# Designing a minibinder against TeaD

A tyrosine on one helix of TeaD, a TRAP-T-associated universal stress protein from Eubacteriales, offered its ring to the starting minibinder, between a loop and the edge of a β-sheet. All structures and binding effects described here came from computation, and none was measured.

Target sequence: MYKKALIALDGSAPSFRAVEAAIKMTGSIGEISLIYVVNLPHVNAPADGQIMDFFPPQYYKELTKTAQEVLDKAEQMLAPYHKTTKIIESGPPAETILHIAEKDHYDLIIMGSRGLNSIQKLFLGSVSNKVLSLAQPAVLLVK

Starting binder: SKLLEILKKRVEEVNKNENITVTAEVKEIKSDDKEKIKITVTATNKKTGSTVRISMEVDREDEQKIEFAASFLLYLILDMLEKQ

The two are predicted to dock like this:
């Protein structure tokens, strides 16, 4: 039914329930990609331009540690059912999800209805609301 | 620029590894009031079939951030593949 699904993750419980929903639908999905959009820090390069001397490899690893752990967990959950592609992107979350879905021709977006920073009184988190409003493919919001 | 040549060299060196395929793409993005580039690195572990893609947008004229982004993306993609 769906050729290519994009599952958006931020480490919140609803985002992992989005993975669980995809597991229930594995027979109806051809390919699955997992995306985590990171907020990388603003980098002020030193005057001498030796960025690698000020930012050792361990520093880069820690900047994306959460994204790697979340994506690895989701990949492990899906491994009995599907191979997945893990995607790390930097940028504004909703805009990035929408851009990737269009560019790489996803026909389904699966995401939690709320994220880590959601106000409980709101029906949708800001990211999911924007994605639902602007996405061209089908969107499955998981509570 | 020299930074993109460095990325290209590192990609070629990694591609000599029979177990990993790496590609890098640099795309110009023209938005509102700034020209940006998007650097995308994709790696596939041939043994497991696992694929990881990482990208970062940087201002086109900020050569130090471009060097940071290119080195950062290549390091991360290889580290993630090593764990698999």
């Amino acid at each position: 039914m769906y050729k290519k699904a994009l599952i958006a993750l931020d480490g919140s419980a609803p985002s992992f329930r989005a993975v669980e929903a995809a597991i229930k639908m594995t027979g109806s999905i051809g390919e699955i990609s997992l995306i985590y959009v990171v907020n990388l820090p603003h980098v002020n390069a030193p005057a001498d331009g030796q960025i690698m001397d000020f930012f050792p490899p361990q520093y880069y690893k820690e900047l994306t540690k959460t994204a790697q752990e979340v994506l690895d967990k989701a990949e492990q959950m899906l491994a009995p059912y599907h191979k997945t592609t893990k995607i790390i992107e930097s940028g504004p979350p909703a805009e990035t999800i929408l851009h990737i879905a269009e560019k790489d021709h996803y026909d389904l977006i699966i995401m939690g209805s709320r994220g880590l920073n959601s106000i409980q009184k709101l029906f949708l988190g800001s990211v999911s609301n924007k994605v639902l409003s602007l996405a061209q493919p089908a969107v499955l919001l998981v509570k | 620029s020299k930074l993109l040549e460095i990325l290209k060299k590192r990609v070629e060196e990694v591609n000599k590894n029979e177990n990993i395929t790496v590609t890098a793409e640099v795309k110009e993005i023209k938005s509102d009031d700034k020209e940006k580039i998007k650097i995308t690195v994709t790696a596939t572990n041939k043994k497991t079939g696992s694929t990881v893609r990482i990208s970062m947008e940087v201002d086109r004229e900020d050569e130090q951030k471009i060097e940071f982004a290119a080195s950062f993306l290549l390091y991360l993609i290889l580290d993630m593949l090593e764990k698999q």

That tyrosine, target Y60, met F68, F72 and Y75 of the binder's second helix. The binder's third strand paired with the target's sheet through backbone hydrogen bonds from T51, R53 and S55 to target K86 and I88. Each variant was built on the current lead and compared with it.

## G49T/E57H/F72V

With G49T/E57H/F72V, the modelled interaction got much stronger. Binder F72 had reached target L40, Y60 and L63, whereas the smaller valine kept only Y60. T49 rested against target K83, which glycine had only grazed, and H57 made light contacts around target H42. The pose shifted, bringing binder M56 to target Y60, V58 to target V43 and D59 to target N44. Less bulk may have allowed this reseating, but no edit was isolated. This became the current lead.

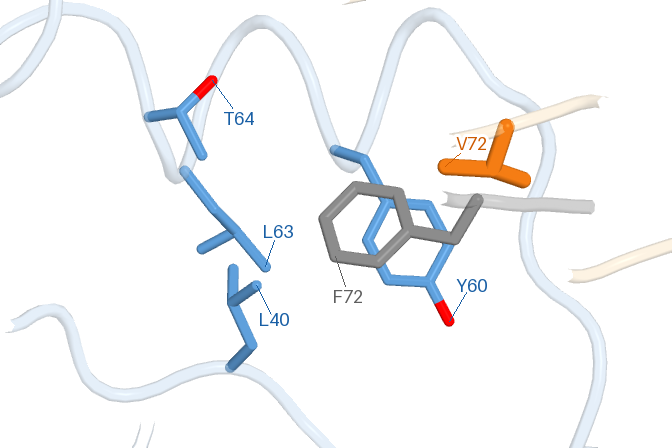
F72V beside target L40, Y60 and L63, with the old side chain gray, the new one orange and target residues blue. Throughout, dashed lines are the polar contacts of just the one model drawn; the text follows the consensus of the predictions, so the two can differ.

## K65L/L76A/K83R

K65L/L76A/K83R came out far behind in the prediction. On the binder, L65 kept target V43 but lost F54, and A76 touched target T64 instead of Y60 and K61. Binder R83 replaced a like-charge approach to target K61 with a salt bridge to target D72, which apparently could not offset the lost packing.

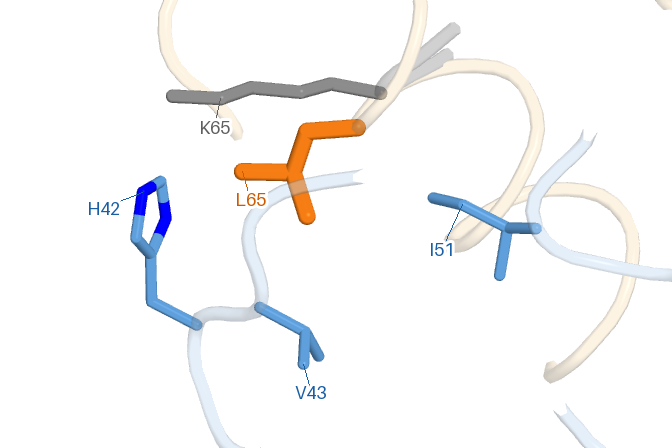
K65L near target H42, V43 and I51, with the old binder laid onto the new pose.

## T51P/V58I/K65R

Predicted affinity was much lower for T51P/V58I/K65R, which had no reliable placement. Binder T51 had paired with the backbone of target K86, while V58 and K65 touched target V43. Proline lacks a backbone NH and fits strands poorly, making it a plausible but unproven cause.

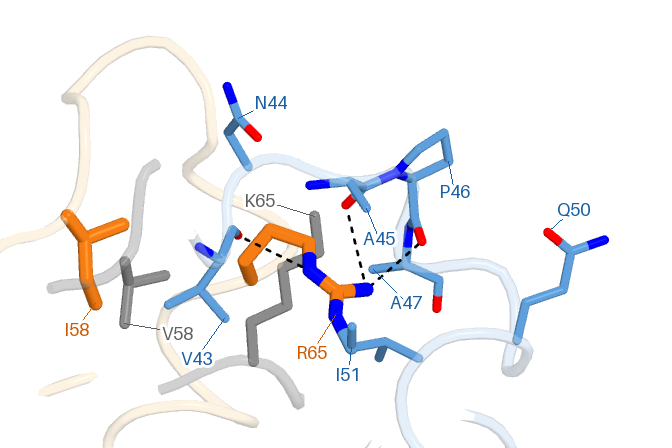
K65R and V58I by the target stretch from V43 to I51.

## D59H

D59H alone weakened the modelled interaction. The binder's aspartate had hydrogen-bonded to target N44 and, through its backbone, to target V43. Histidine stayed against N44 without those bonds, suggesting that a small polar side chain suited this loop better.

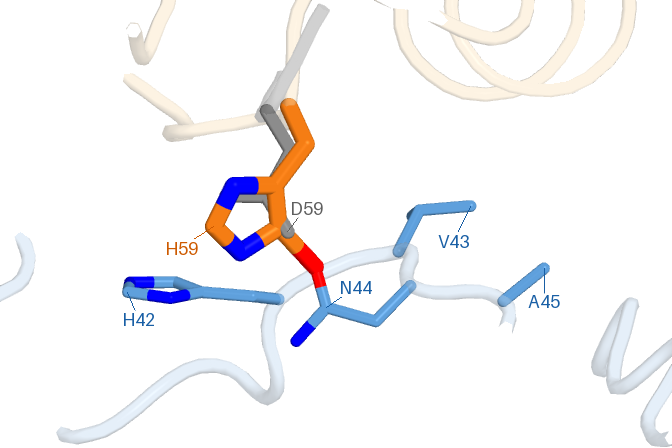
D59H next to target H42, V43, N44 and A45.

## E25D/T51Q/K65Y

E25D/T51Q/K65Y fell well behind in the prediction. Binder D25 lost a faint contact with target K103, Q51 preserved the strand pairing, and Y65 traded target F54 for A45. Binder T49 and D59 also lost packing against target K83 and N44, so the cost may have been spread along the interface.

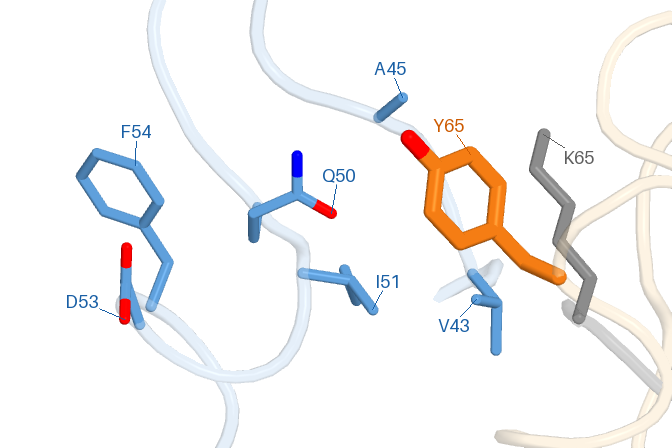
K65Y among target V43, A45 and F54.

## R53I/I54V/L76I

The modelled interaction was much weaker with R53I/I54V/L76I. Binder I53 kept the backbone pairing but could not form arginine's salt bridge to target D104, a likely cost. V54 still touched target I88, I76 held target Y60 without K61, and binder D59 lost its contacts with target N44.

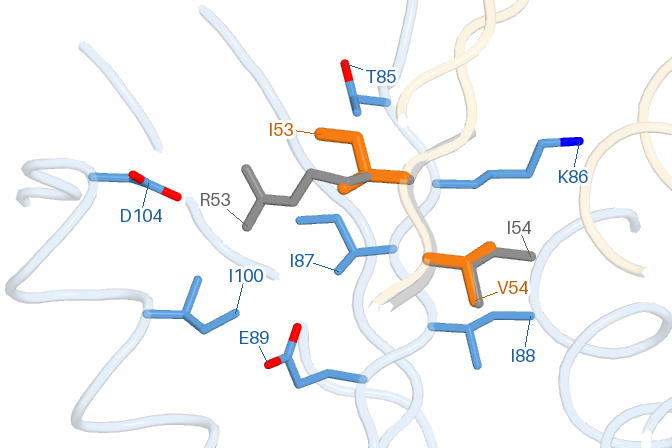
R53I and I54V along target T85 to E89, near D104.

## V58F/D59H/M80A

V58F/D59H/M80A had far lower predicted affinity. Binder F58 still met target V43, but H59 again lacked aspartate's hydrogen bonds. Methionine at binder position 80 had reached target Q68 and I88, while alanine only brushed Q68, probably leaving a gap.

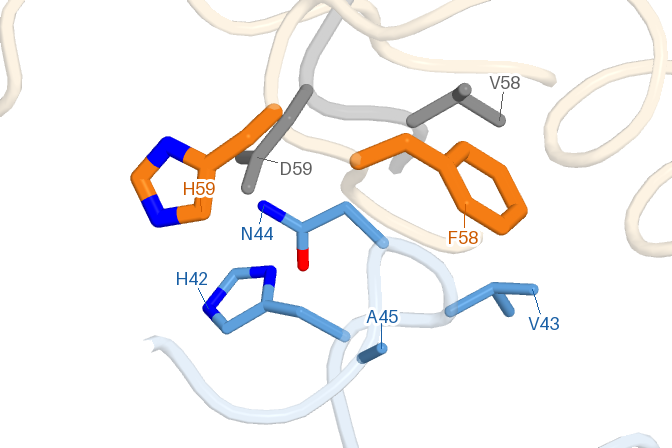
D59H and V58F beside target H42, V43 and N44.

## A69M

A69M left predicted affinity about level. The binder's new methionine reached target Y60, which alanine had not. However, binder M56 moved from that ring to target L40, and V58 and D59 lost contacts with the target loop. Gains and losses seemed to cancel, and the edit was not kept.

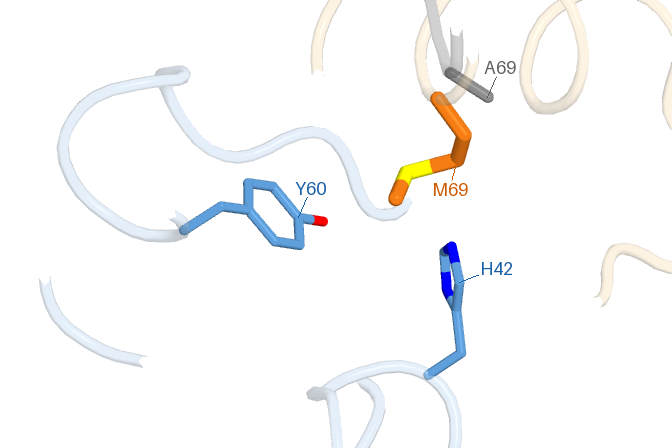
A69M near target H42 and Y60.

## L76I

On its own, L76I came out ahead in the prediction and became the current lead. Isoleucine lay against target Y60 and K61 just as leucine had, and binder D59 lost its hydrogen bond to target N44. The contacts did not explain the gain, though the branched shape may have fitted better.

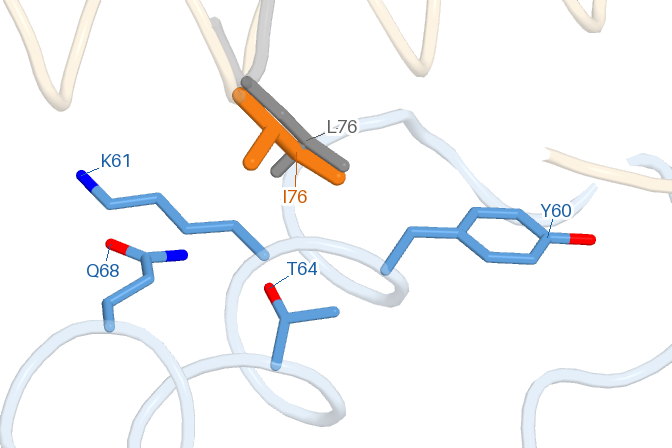
L76I facing target Y60, K61, T64 and Q68.

## T51I

T51I made the modelled interaction much weaker. The binder residue still touched target T85 and paired with target K86, so the contacts gave no explanation. Threonine's small size or its hydroxyl may have mattered at this sheet edge.

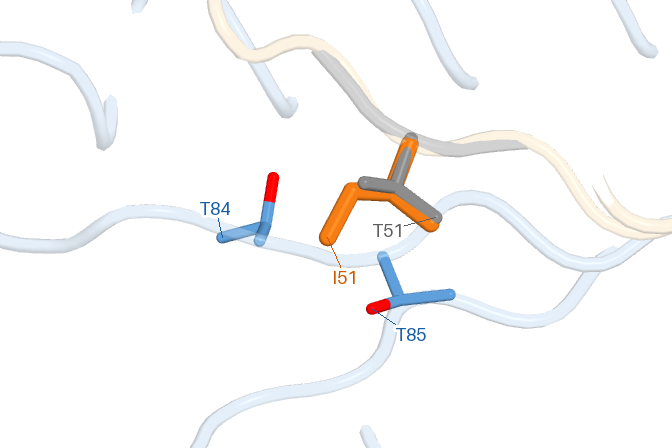
T51I beside target T84 and T85.

## S50A/R53L/Q64H

For S50A/R53L/Q64H, predicted affinity dropped sharply, and no dependable binding geometry emerged. The edits removed the binder hydroxyl that bonded to target E75 and the charge that paired with target D104, either of which could have mattered. Binder Q64 had made no stable contact.

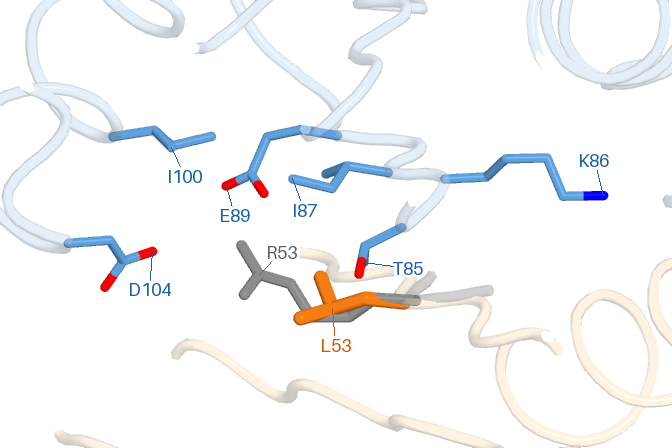
R53L near target I87, E89 and D104.

## S50H/Y75I/D79L

S50H/Y75I/D79L finished far behind in the prediction, with its position on the target uncertain. Binder S50 had bonded to target E75, Y75 had covered target P57, Q58 and K61, and D79 had formed a salt bridge with that lysine. Losing both ring and charge plausibly loosened the helix's hold.

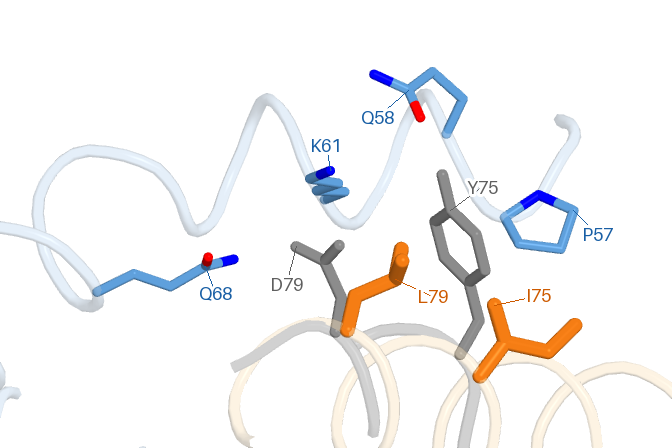
Y75I and D79L near target P57, Q58 and K61, with the variant laid onto the earlier design's pose.

## I54W/V58Y/D59L

I54W/V58Y/D59L greatly lowered predicted affinity and could not be placed with confidence. Large rings replaced the compact binder residues that had touched target I88 and V43, possibly crowding the strand. Leucine also lacked the polar group of D59, which in the current lead hydrogen-bonded to target H42.

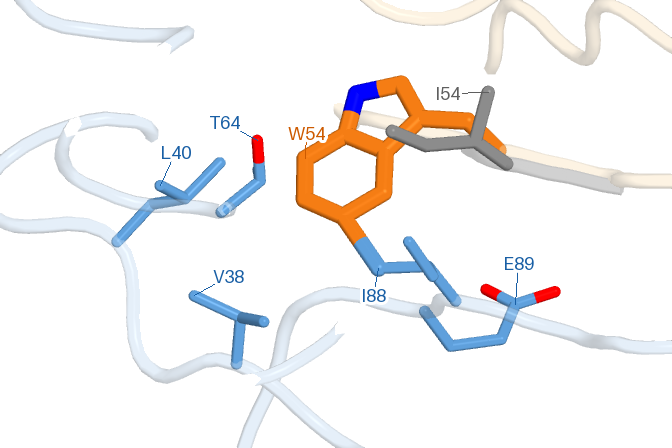
I54W among target V38, L40, T64 and I88.

## I76R

The modelled interaction weakened greatly with I76R. The binder's arginine hydrogen-bonded to target T64 and the backbone of target K61, but gave up isoleucine's packing against Y60. The pose shifted, and binder T49, M56 and H57 lost contacts. New polar bonds appeared a poor substitute for a nonpolar fit.

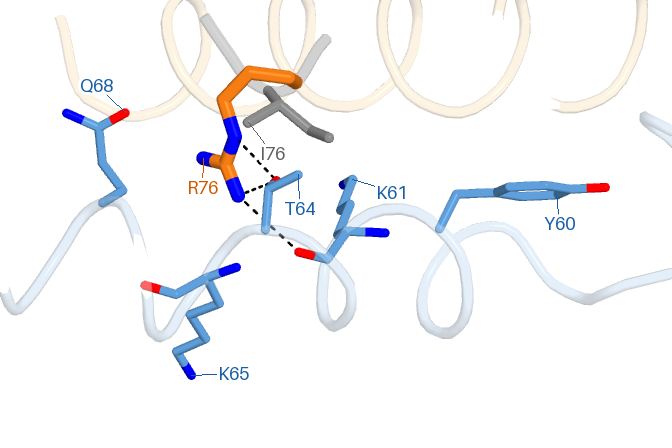
I76R beside target Y60, K61 and T64.

## K65L/V72T/L73D

K65L/V72T/L73D raised predicted affinity and became the current lead. Binder K65 had rested on target N44, whereas leucine only skimmed V43 to A45. T72, similar in shape to valine, kept target P57 and Y60, and binder position 73 had no lasting contact before or after. Binder M80 lost target I88. These contacts did not account for the gain, and no single edit could be credited.

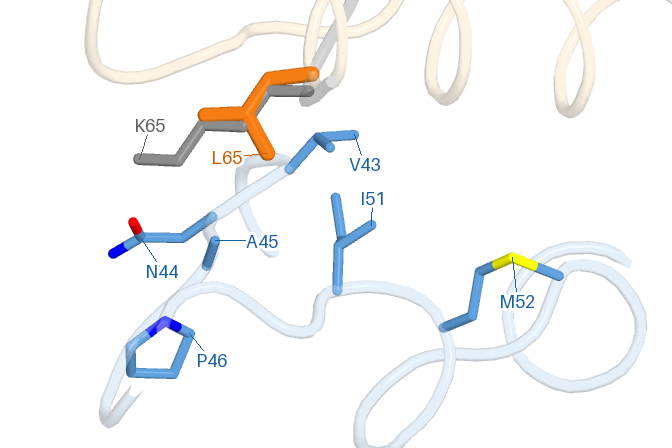
K65L alongside target V43, N44 and A45.

## M56F/Q64E/A69M

M56F/Q64E/A69M came out behind in the prediction. Binder M56 had contacted target V43 and Y60, but phenylalanine only grazed Y60 and S90. M69 reached target Y60, while E64 made no steady contact. The pose shifted, and new hydrogen bonds elsewhere seemingly failed to replace those from binder S50 to target E75 and binder H57 to target V43.

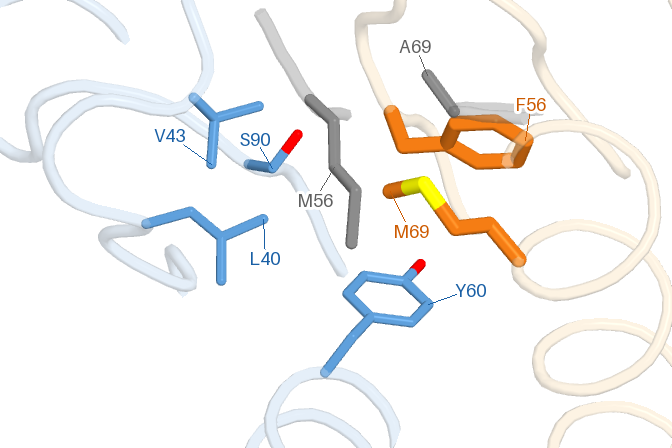
M56F and A69M near target L40, V43, Y60 and S90.

## M56F

Alone, M56F gave much lower predicted affinity. The ring met target L40 rather than V43 and Y60, and binder H57 and D59 lost their hydrogen bonds to the target loop. Flexible methionine apparently fitted this space in a way a rigid ring could not.

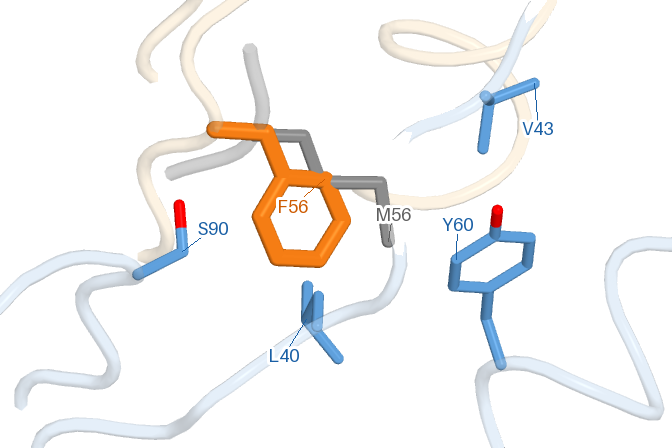
M56F among target L40, V43, Y60 and S90.

## Q64E/A69M/I76R

With Q64E/A69M/I76R, the modelled interaction got far weaker and no convincing pose remained. Binder Q64 and A69 had made little or no contact, while I76 had lain against target Y60 and K61. Given its earlier result alone, I76R was the likeliest contributor.

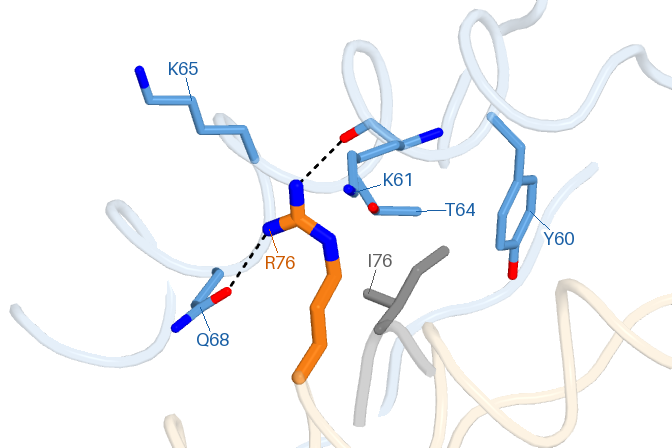
I76R near target Y60, K61, T64 and Q68.

## S50K

S50K landed far behind in the prediction. The binder's serine had hydrogen-bonded to target E75, but lysine hardly reached it despite the complementary charge. Binder H57 and T72 also lost contacts. A short hydrogen-bond donor seemed to suit this position better than a long charged one.

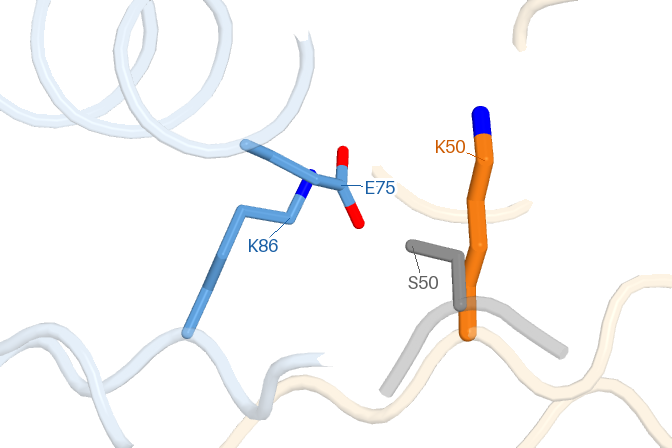
S50K near target E75 and K86.

## The resulting design

The best design overall carried G49T/E57H/K65L/F72T/L73D/L76I. It came out far ahead of the start in the prediction, with a confidently modelled interface.

Final binder: SKLLEILKKRVEEVNKNENITVTAEVKEIKSDDKEKIKITVTATNKKTTSTVRISMHVDREDEQLIEFAASTDLYIILDMLEKQ

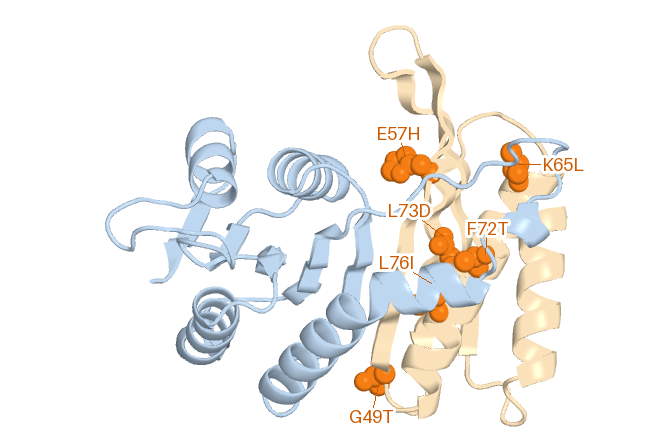
The final complex, with the target pale blue, the binder pale orange and side chains that differ from the start as orange spheres.

## What the predictions favor

The predictions favored a binder strand paired with target K86 and I88, with serine at binder position 50 for target E75, threonine at 51 against target T85 and arginine at 53 for target D104. Further along, they favored flexible M56 between target V43 and Y60, then H57, compact V58 and small polar D59 along the target's H42 loop.

On the binder helix, the preferred design surrounded target Y60 with aromatic F68, a small branched residue at 72 and isoleucine at 76. Binder Y75 and D79 engaged target K61, and M80 reached target Q68, although support for these, as for positions 53, 57, 58 and 72, came only from combined edits. Binder F68 was never varied.

The predictions argued against lysine at binder position 50, isoleucine at 51, phenylalanine at 56, histidine at 59 and arginine at 76. Less directly, they disfavored proline or new bulky rings in the pairing strand, and removing the salt bridges to target D104 and K61.